Biochemist: The target is a helix-turn-helix domain-containing protein from Rhodospirillales.

Target sequence: MGFLMSMDESPSHAAANLAKSGRIVGFQINSARQERNLTRRDLGDLLGVSPEQVERYETGEEAVPAGKLYRISELFGLPVTDFFRQPD

Starting minibinder: MPPSELKEILKKLAQIMELLKGFPFAPKLEKQLRRIIKESKDLGEAKRGILEAVHPALVKHLEKYGDEDAVNKAFLGAAVVLFGNQ

Co-folded model of the target and the binder:
């Protein structure tokens, strides 16, 4: 079952916005992970996923599930909205 | 909050409530989100406050009912509504 996107957006714009948001979140996870001197394997162990899955999250290839992002927010002590901040 | 920003955030709230339609927590969460908007100084604070409230509500629902796909779609949709055009 699909969920409706905003009635004001075309499907191609919605997909592009989703992909951009995924890349921003992935970038912020990667940055925060490296600031804490954690490898992808370290973060994967904390999240219960493989280091390859962490890489897919960090590149935006796969969206971070809401539960995993909640856990990352707790682990890093960062509000979830920090992961949506545009990179410089 | 300036009237133009209030109008914008209330439009985004309506979009988010449509995404959350069918979740049993949605009516109570809407009341909370309206309070957050009322207490916010600007659009940015309101957007952050909304996501910070929506996210834990969805995760709590996921933990209770296990409907991961529905929760993930609603969360990503809300995030895009709030931050997708910055």
């Amino acid at each position: 079952m699909g969920f409706l996107m905003s009635m004001d957006e075309s499907p191609s714009h919605a997909a592009a916005n989703l992909a951009k948001s995924g890349r921003i979140v992935g970038f912020q996870i990667n940055s925060a992970r490296q600031e804490r001197n954690l490898t992808r394997r370290d973060l994967g162990d904390l999240l219960g996923v493989s280091p390859e899955q962490v890489e897919r999250y960090e590149t935006g290839e796969e969206a971070v599930p809401a539960g995993k992002l909640y856990r990352i927010s707790e682990l890093f002590g960062l509000p979830v909205t920090d992961f949506f901040r545009q990179p410089d | 909050m300036p009237p133009s920003e209030l109008k914008e955030i209330l439009k985004k709230l309506a979009q988010i409530m449509e995404l959350l339609k069918g979740f049993p927590f949605a009516p109570k969460l809407e009341k909370q989100l309206r309070r957050i908007i009322k207490e916010s100084k600007d659009l940015g604070e309101a957007k952050r406050g909304i996501l910070e409230a929506v996210h834990p509500a969805l995760v709590k629902h996921l933990e209770k009912y296990g409907d991961e796909d529905a929760v993930n779609k609603a969360f990503l949709g809300a995030a895009v509504v709030l931050f997708g055009n910055q």

The structures and binding effects are predictions, not measurements, and may be mistaken.

What does P56I/G84L/Q86M do to the binder?

Structural biologist: Predicted binding is reduced. L84, in the binder's tail, settles against target K20, S21 and I24. However, I56 in helix 3 only grazes target Y70, where proline packed, and M86 loses the contacts with target Q86. Binder E52 also loosens its hold on target T81. These losses may outweigh the new packing.

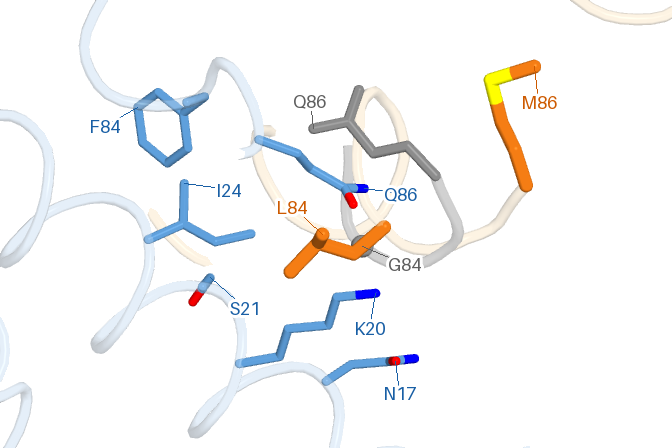
G84L and Q86M near target K20, S21, I24 and Q86, with old side chains gray, new ones orange and target residues blue. Each close-up shows one of several predicted models, with close polar atoms joined by dashes; a bond that most other predictions lack is treated as absent in the text.

Biochemist: What about E52D/V59L?

Structural biologist: It scores far below the starting design. In helix 3, E52 was hydrogen bonding to the backbone of target V80 and T81, while V59 rested on target Y70. Aspartate may be too short for those bonds, but this candidate has no reliable pose to check.

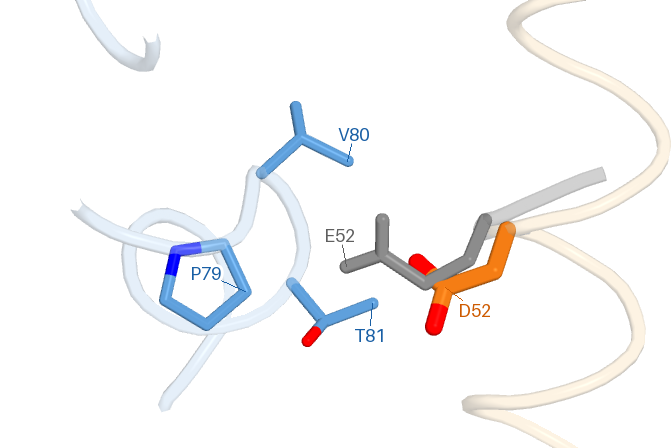
E52D beside target P79, V80 and T81.

Biochemist: And K60Q/D67E?

Structural biologist: That comes out ahead in the prediction and becomes the parent sequence. Neither position 60 in helix 3 nor 67 in the following loop steadily touches the target, before or after, so the contacts don't explain the gain.

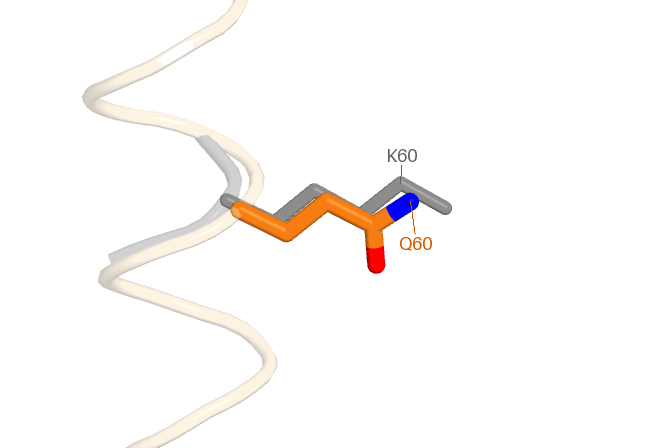
K60Q, with no target residue near enough to show.

Biochemist: How does R48Y/E68W/V71T fare?

Structural biologist: Predicted binding is greatly reduced, and the binder cannot be placed with confidence. R48 in helix 3 lay against target T81, while E68 and V71 in helix 4 skimmed target P65 and A66, respectively. The new aromatic rings may fit poorly, but no single mutation can be blamed.

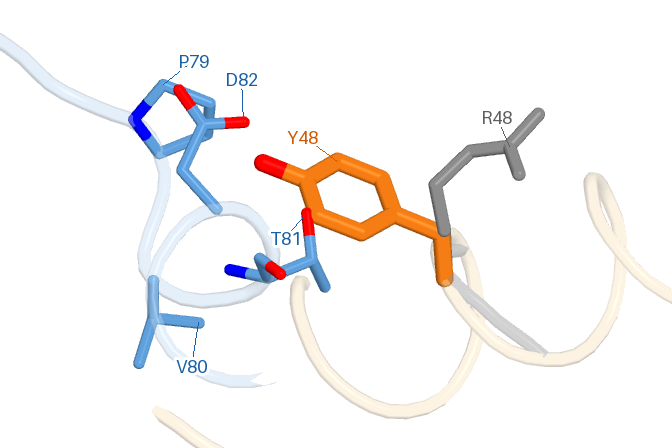
R48Y overlaid on the parent's pose, near target P79, V80, T81 and D82.

Biochemist: What happens with E68Q/G84E?

Structural biologist: It scores far below the parent sequence. Q68 gives up a faint contact with target P65. In the tail, a glycine that brushed target N17 and S21 becomes a glutamate close to target E9, so repulsion between negative charges plausibly contributes.

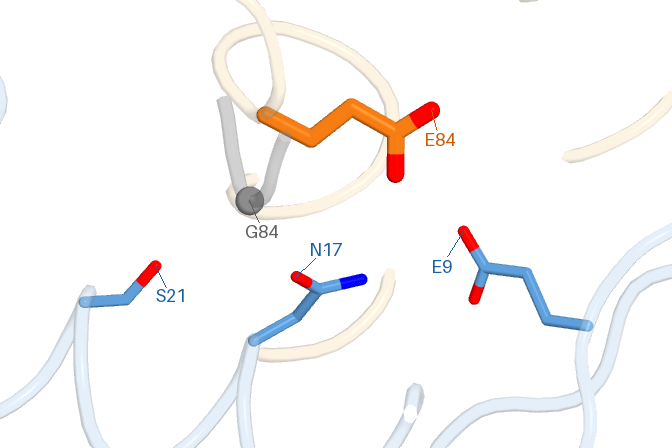
G84E with target E9, N17 and S21.

Biochemist: And P56S/V59I, in helix 3?

Structural biologist: This candidate comes out far behind in the prediction. S56 loses proline's light touch on target Y70, while I59 keeps Y70 and adds target A66. Further along, binder L51 loses target V80, and E52 loses target P79 and its bond to the T81 backbone. The helix may sit less well despite new contacts elsewhere.

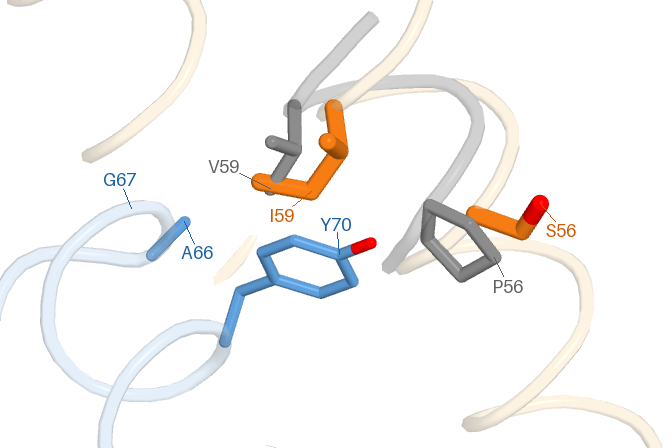
V59I and P56S near target A66, G67 and Y70.

Biochemist: What does E52L/G84M give?

Structural biologist: A large reduction in predicted binding, with no dependable pose. Leucine's side chain cannot make E52's hydrogen bonds to target V80 and T81, and methionine adds bulk where glycine lay near target N17 and S21. Either could matter.

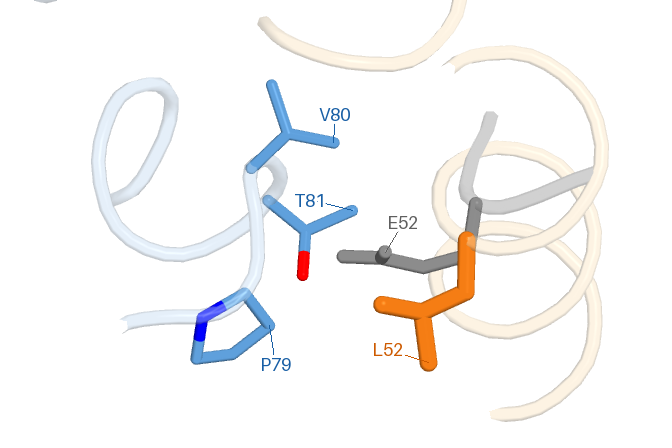
E52L superimposed on the parent's pose, beside target P79, V80 and T81.

Biochemist: How about P2S/L76E?

Structural biologist: Predicted binding is improved, and both mutations carry forward. Position 2, in the opening loop, has no steady target contact either way. In helix 4, L76 touched target L18 and A63, whereas E76 keeps only L18. Binder P56 and Q86 regain packing on target Y70 and Q86, but the cause of the gain is unclear.

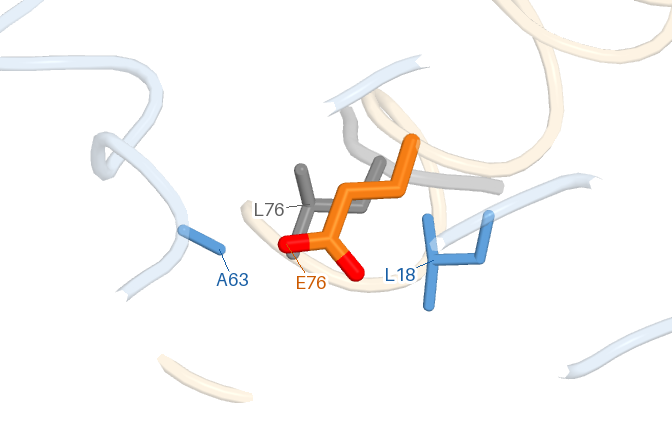
L76E next to target L18 and A63.

Biochemist: And E76K/V80S?

Structural biologist: It scores below the parent sequence. K76 lets go of target L18. Binder V80, also in helix 4, leaned on target N17 and L18, and the smaller, polar serine hardly reaches L18. Poorer cover of that hydrophobic residue may be the cost.

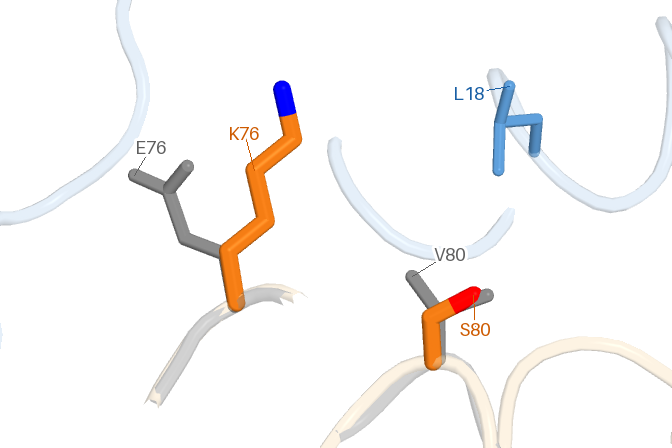
V80S and E76K near target L18, with the old binder overlaid on the new pose.

Biochemist: What comes of K28E/H61Y/E76W?

Structural biologist: It scores above the parent sequence and replaces it. Where glutamate touched only target L18, W76 nestles among target F3, L18, S21, G22, V25, A63 and F84, and hydrogen bonds to the V64 backbone. Tryptophan suits this largely nonpolar pocket, offering a broad ring and an NH donor. Positions 28 in helix 2 and 61 in helix 3 make no lasting target contact, so W76 is the likeliest contributor, though it isn't tested alone.

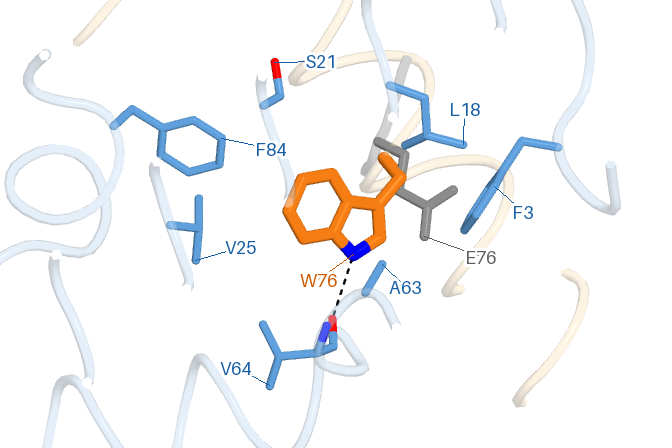
E76W among target F3, L18, S21, V25, A63, V64 and F84.

Biochemist: What about F75T/F83D, in helix 4?

Structural biologist: Predicted binding is sharply reduced. F75 lay against target A66, L69 and F84, and F83 against target T81 and F84. T75 keeps A66 and hydrogen bonds to target Y70, while D83 merely grazes target S21. The pose shifts, and binder R48 and L51 lose contacts too. Small polar groups seem poor substitutes for the rings around target F84.

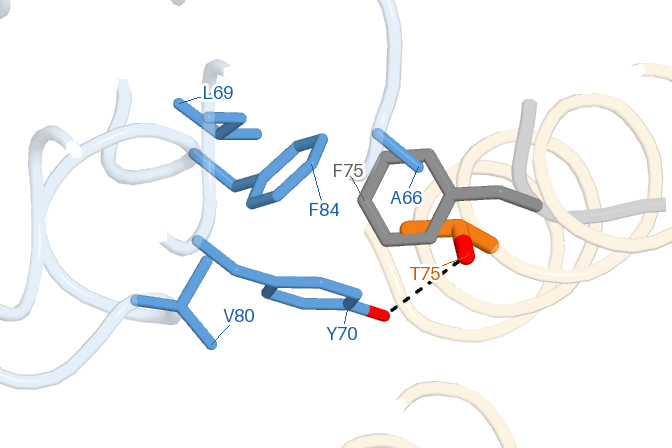
F75T with target A66, L69, Y70, V80 and F84.

Biochemist: And E52T/F83M?

Structural biologist: Predicted binding is essentially unchanged, so the parent sequence stays. T52 loses glutamate's hydrogen bonds and only brushes target V80 and T81. M83 drops T81 but keeps a hydrophobic contact with target F84. E52's bonds therefore appear dispensable, at least in this candidate.

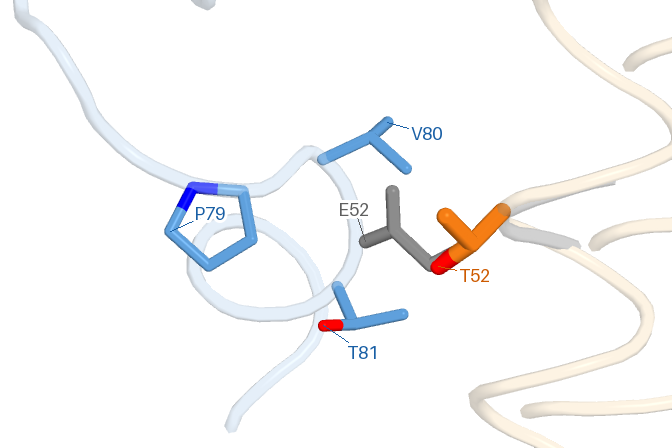
E52T beside target P79, V80 and T81.

Biochemist: How does H55M/F83K compare?

Structural biologist: It comes out behind in the prediction. In helix 3, M55 preserves histidine's packing against target L69, Y70 and V80, but loses the hydrogen bond to the target's A66 backbone. K83 leaves target T81 and F84, barely reaching target S21 and Q86. The missing bond and the lost hydrophobic contact could both count.

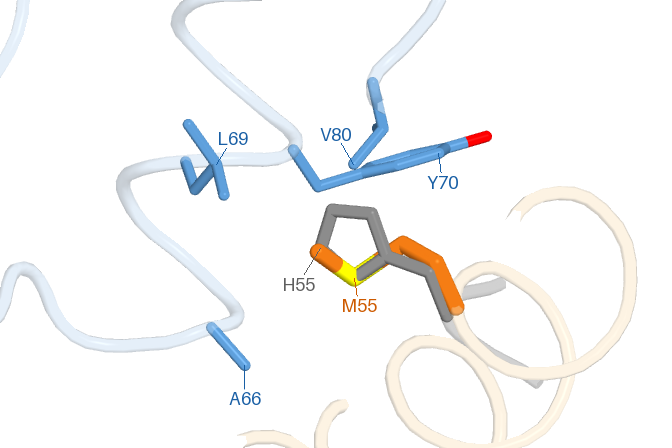
H55M among target A66, L69, Y70 and V80.

Biochemist: What about L19M/H55I/F83I?

Structural biologist: It scores far below the parent sequence. I55 touches target V80 and F84, giving up L69, Y70 and the A66 bond, and binder L51 and E52 lose contacts as well. I83 still meets target F84, and position 19 in helix 1 has no steady target contact. That suggests trouble mainly along helix 3.

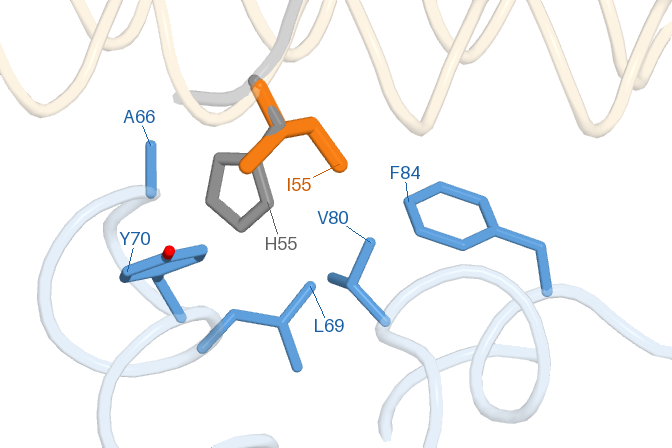
H55I with target A66, L69, Y70, V80 and F84.

Biochemist: And R48A/V71M/F75Y?

Structural biologist: Predicted binding is greatly reduced, though the contacts hardly show why. A48 still touches target T81, M71 sits more firmly on target A66, and Y75 keeps phenylalanine's partners. Burying tyrosine's hydroxyl near target L69 and F84 might be costly, but that is conjecture.

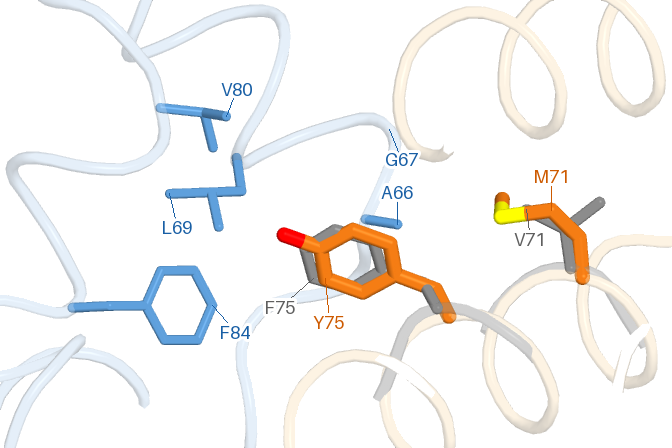
F75Y and V71M near target A66, G67, L69, V80 and F84.

Biochemist: What does L19M/R48H/V59P do?

Structural biologist: It falls far behind in the prediction. H48 and P59 retain target T81 and Y70, respectively, and M19 gains target M7, so the contacts offer no explanation. Proline lacks the backbone NH that helices rely on and may destabilize helix 3 here.

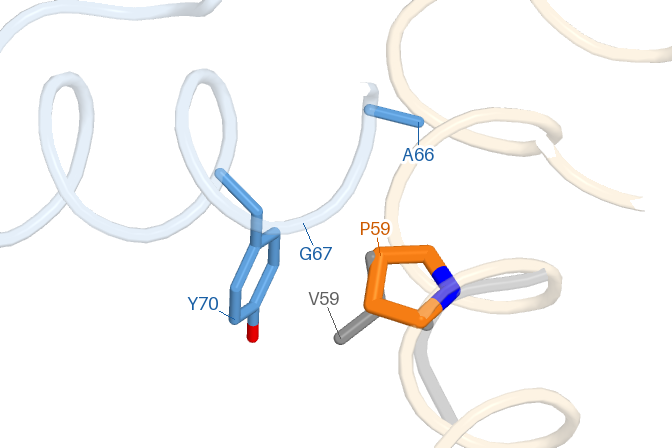
V59P beside target A66, G67 and Y70.

Biochemist: How about L51S/E52L?

Structural biologist: This candidate scores far below the parent sequence. L51 pressed against target V80, T81 and F84, whereas serine only skims V80 and T81. L52 touches T81 without hydrogen bonding. Binder R48 and H55 also lose contacts, including the bond to target A66, suggesting that helix 3 loses its seating.

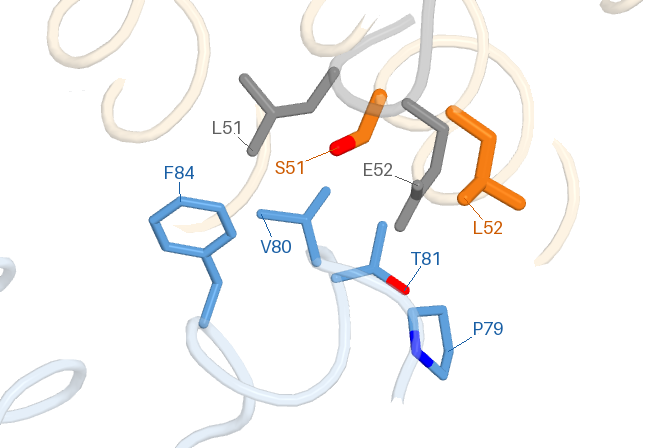
E52L and L51S near target P79, V80, T81 and F84.

Biochemist: And L51Q/K73I/A79T?

Structural biologist: Predicted binding is much reduced, and no trustworthy pose emerges. L51 and helix 4's A79 both touched target F84, while K73 lay against target F3. More polar side chains around F84 may be unfavorable, though the mutations' effects cannot be separated.

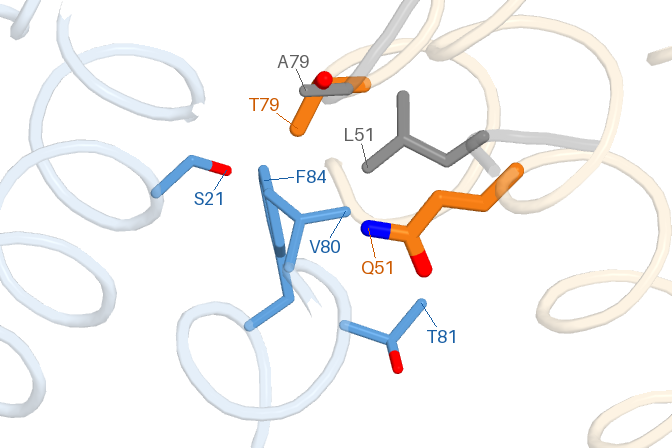
L51Q and A79T with target S21, V80, T81 and F84.

Biochemist: Which design is best overall?

Structural biologist: The one carrying P2S/K28E/K60Q/H61Y/D67E/L76W. It scores far above the starting design, and its interface is predicted with confidence.

Final sequence: MSPSELKEILKKLAQIMELLKGFPFAPELEKQLRRIIKESKDLGEAKRGILEAVHPALVQYLEKYGEEDAVNKAFWGAAVVLFGNQ

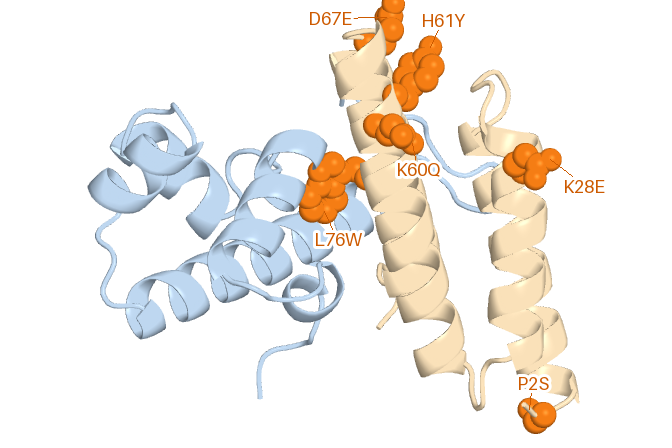
The final complex, with the target pale blue, the binder pale orange and side chains that differ from the start as orange spheres.

Biochemist: So what does this target want from a binder?

Structural biologist: The predictions favor a largely hydrophobic face on helices 3 and 4. Binder L51, F75, A79 and F83 surround target F84, with methionine apparently tolerated at 83. Tryptophan at 76 fills the pocket by target L18 and bonds to the V64 backbone, while binder V80 helps cover L18. Histidine at 55 combines packing with a bond to the target's A66 backbone, which binder N72 also engages. Valine at 59 suits target Y70. Glutamate at 52 bonds to target V80 and T81, although threonine holds level alongside F83M.

They disfavor polar or charged replacements at binder 51, 75, 80 and 83, losing histidine at 55, proline at 59, and bulky or acidic residues at 84. Every candidate combines mutations, so each of these preferences is an inference.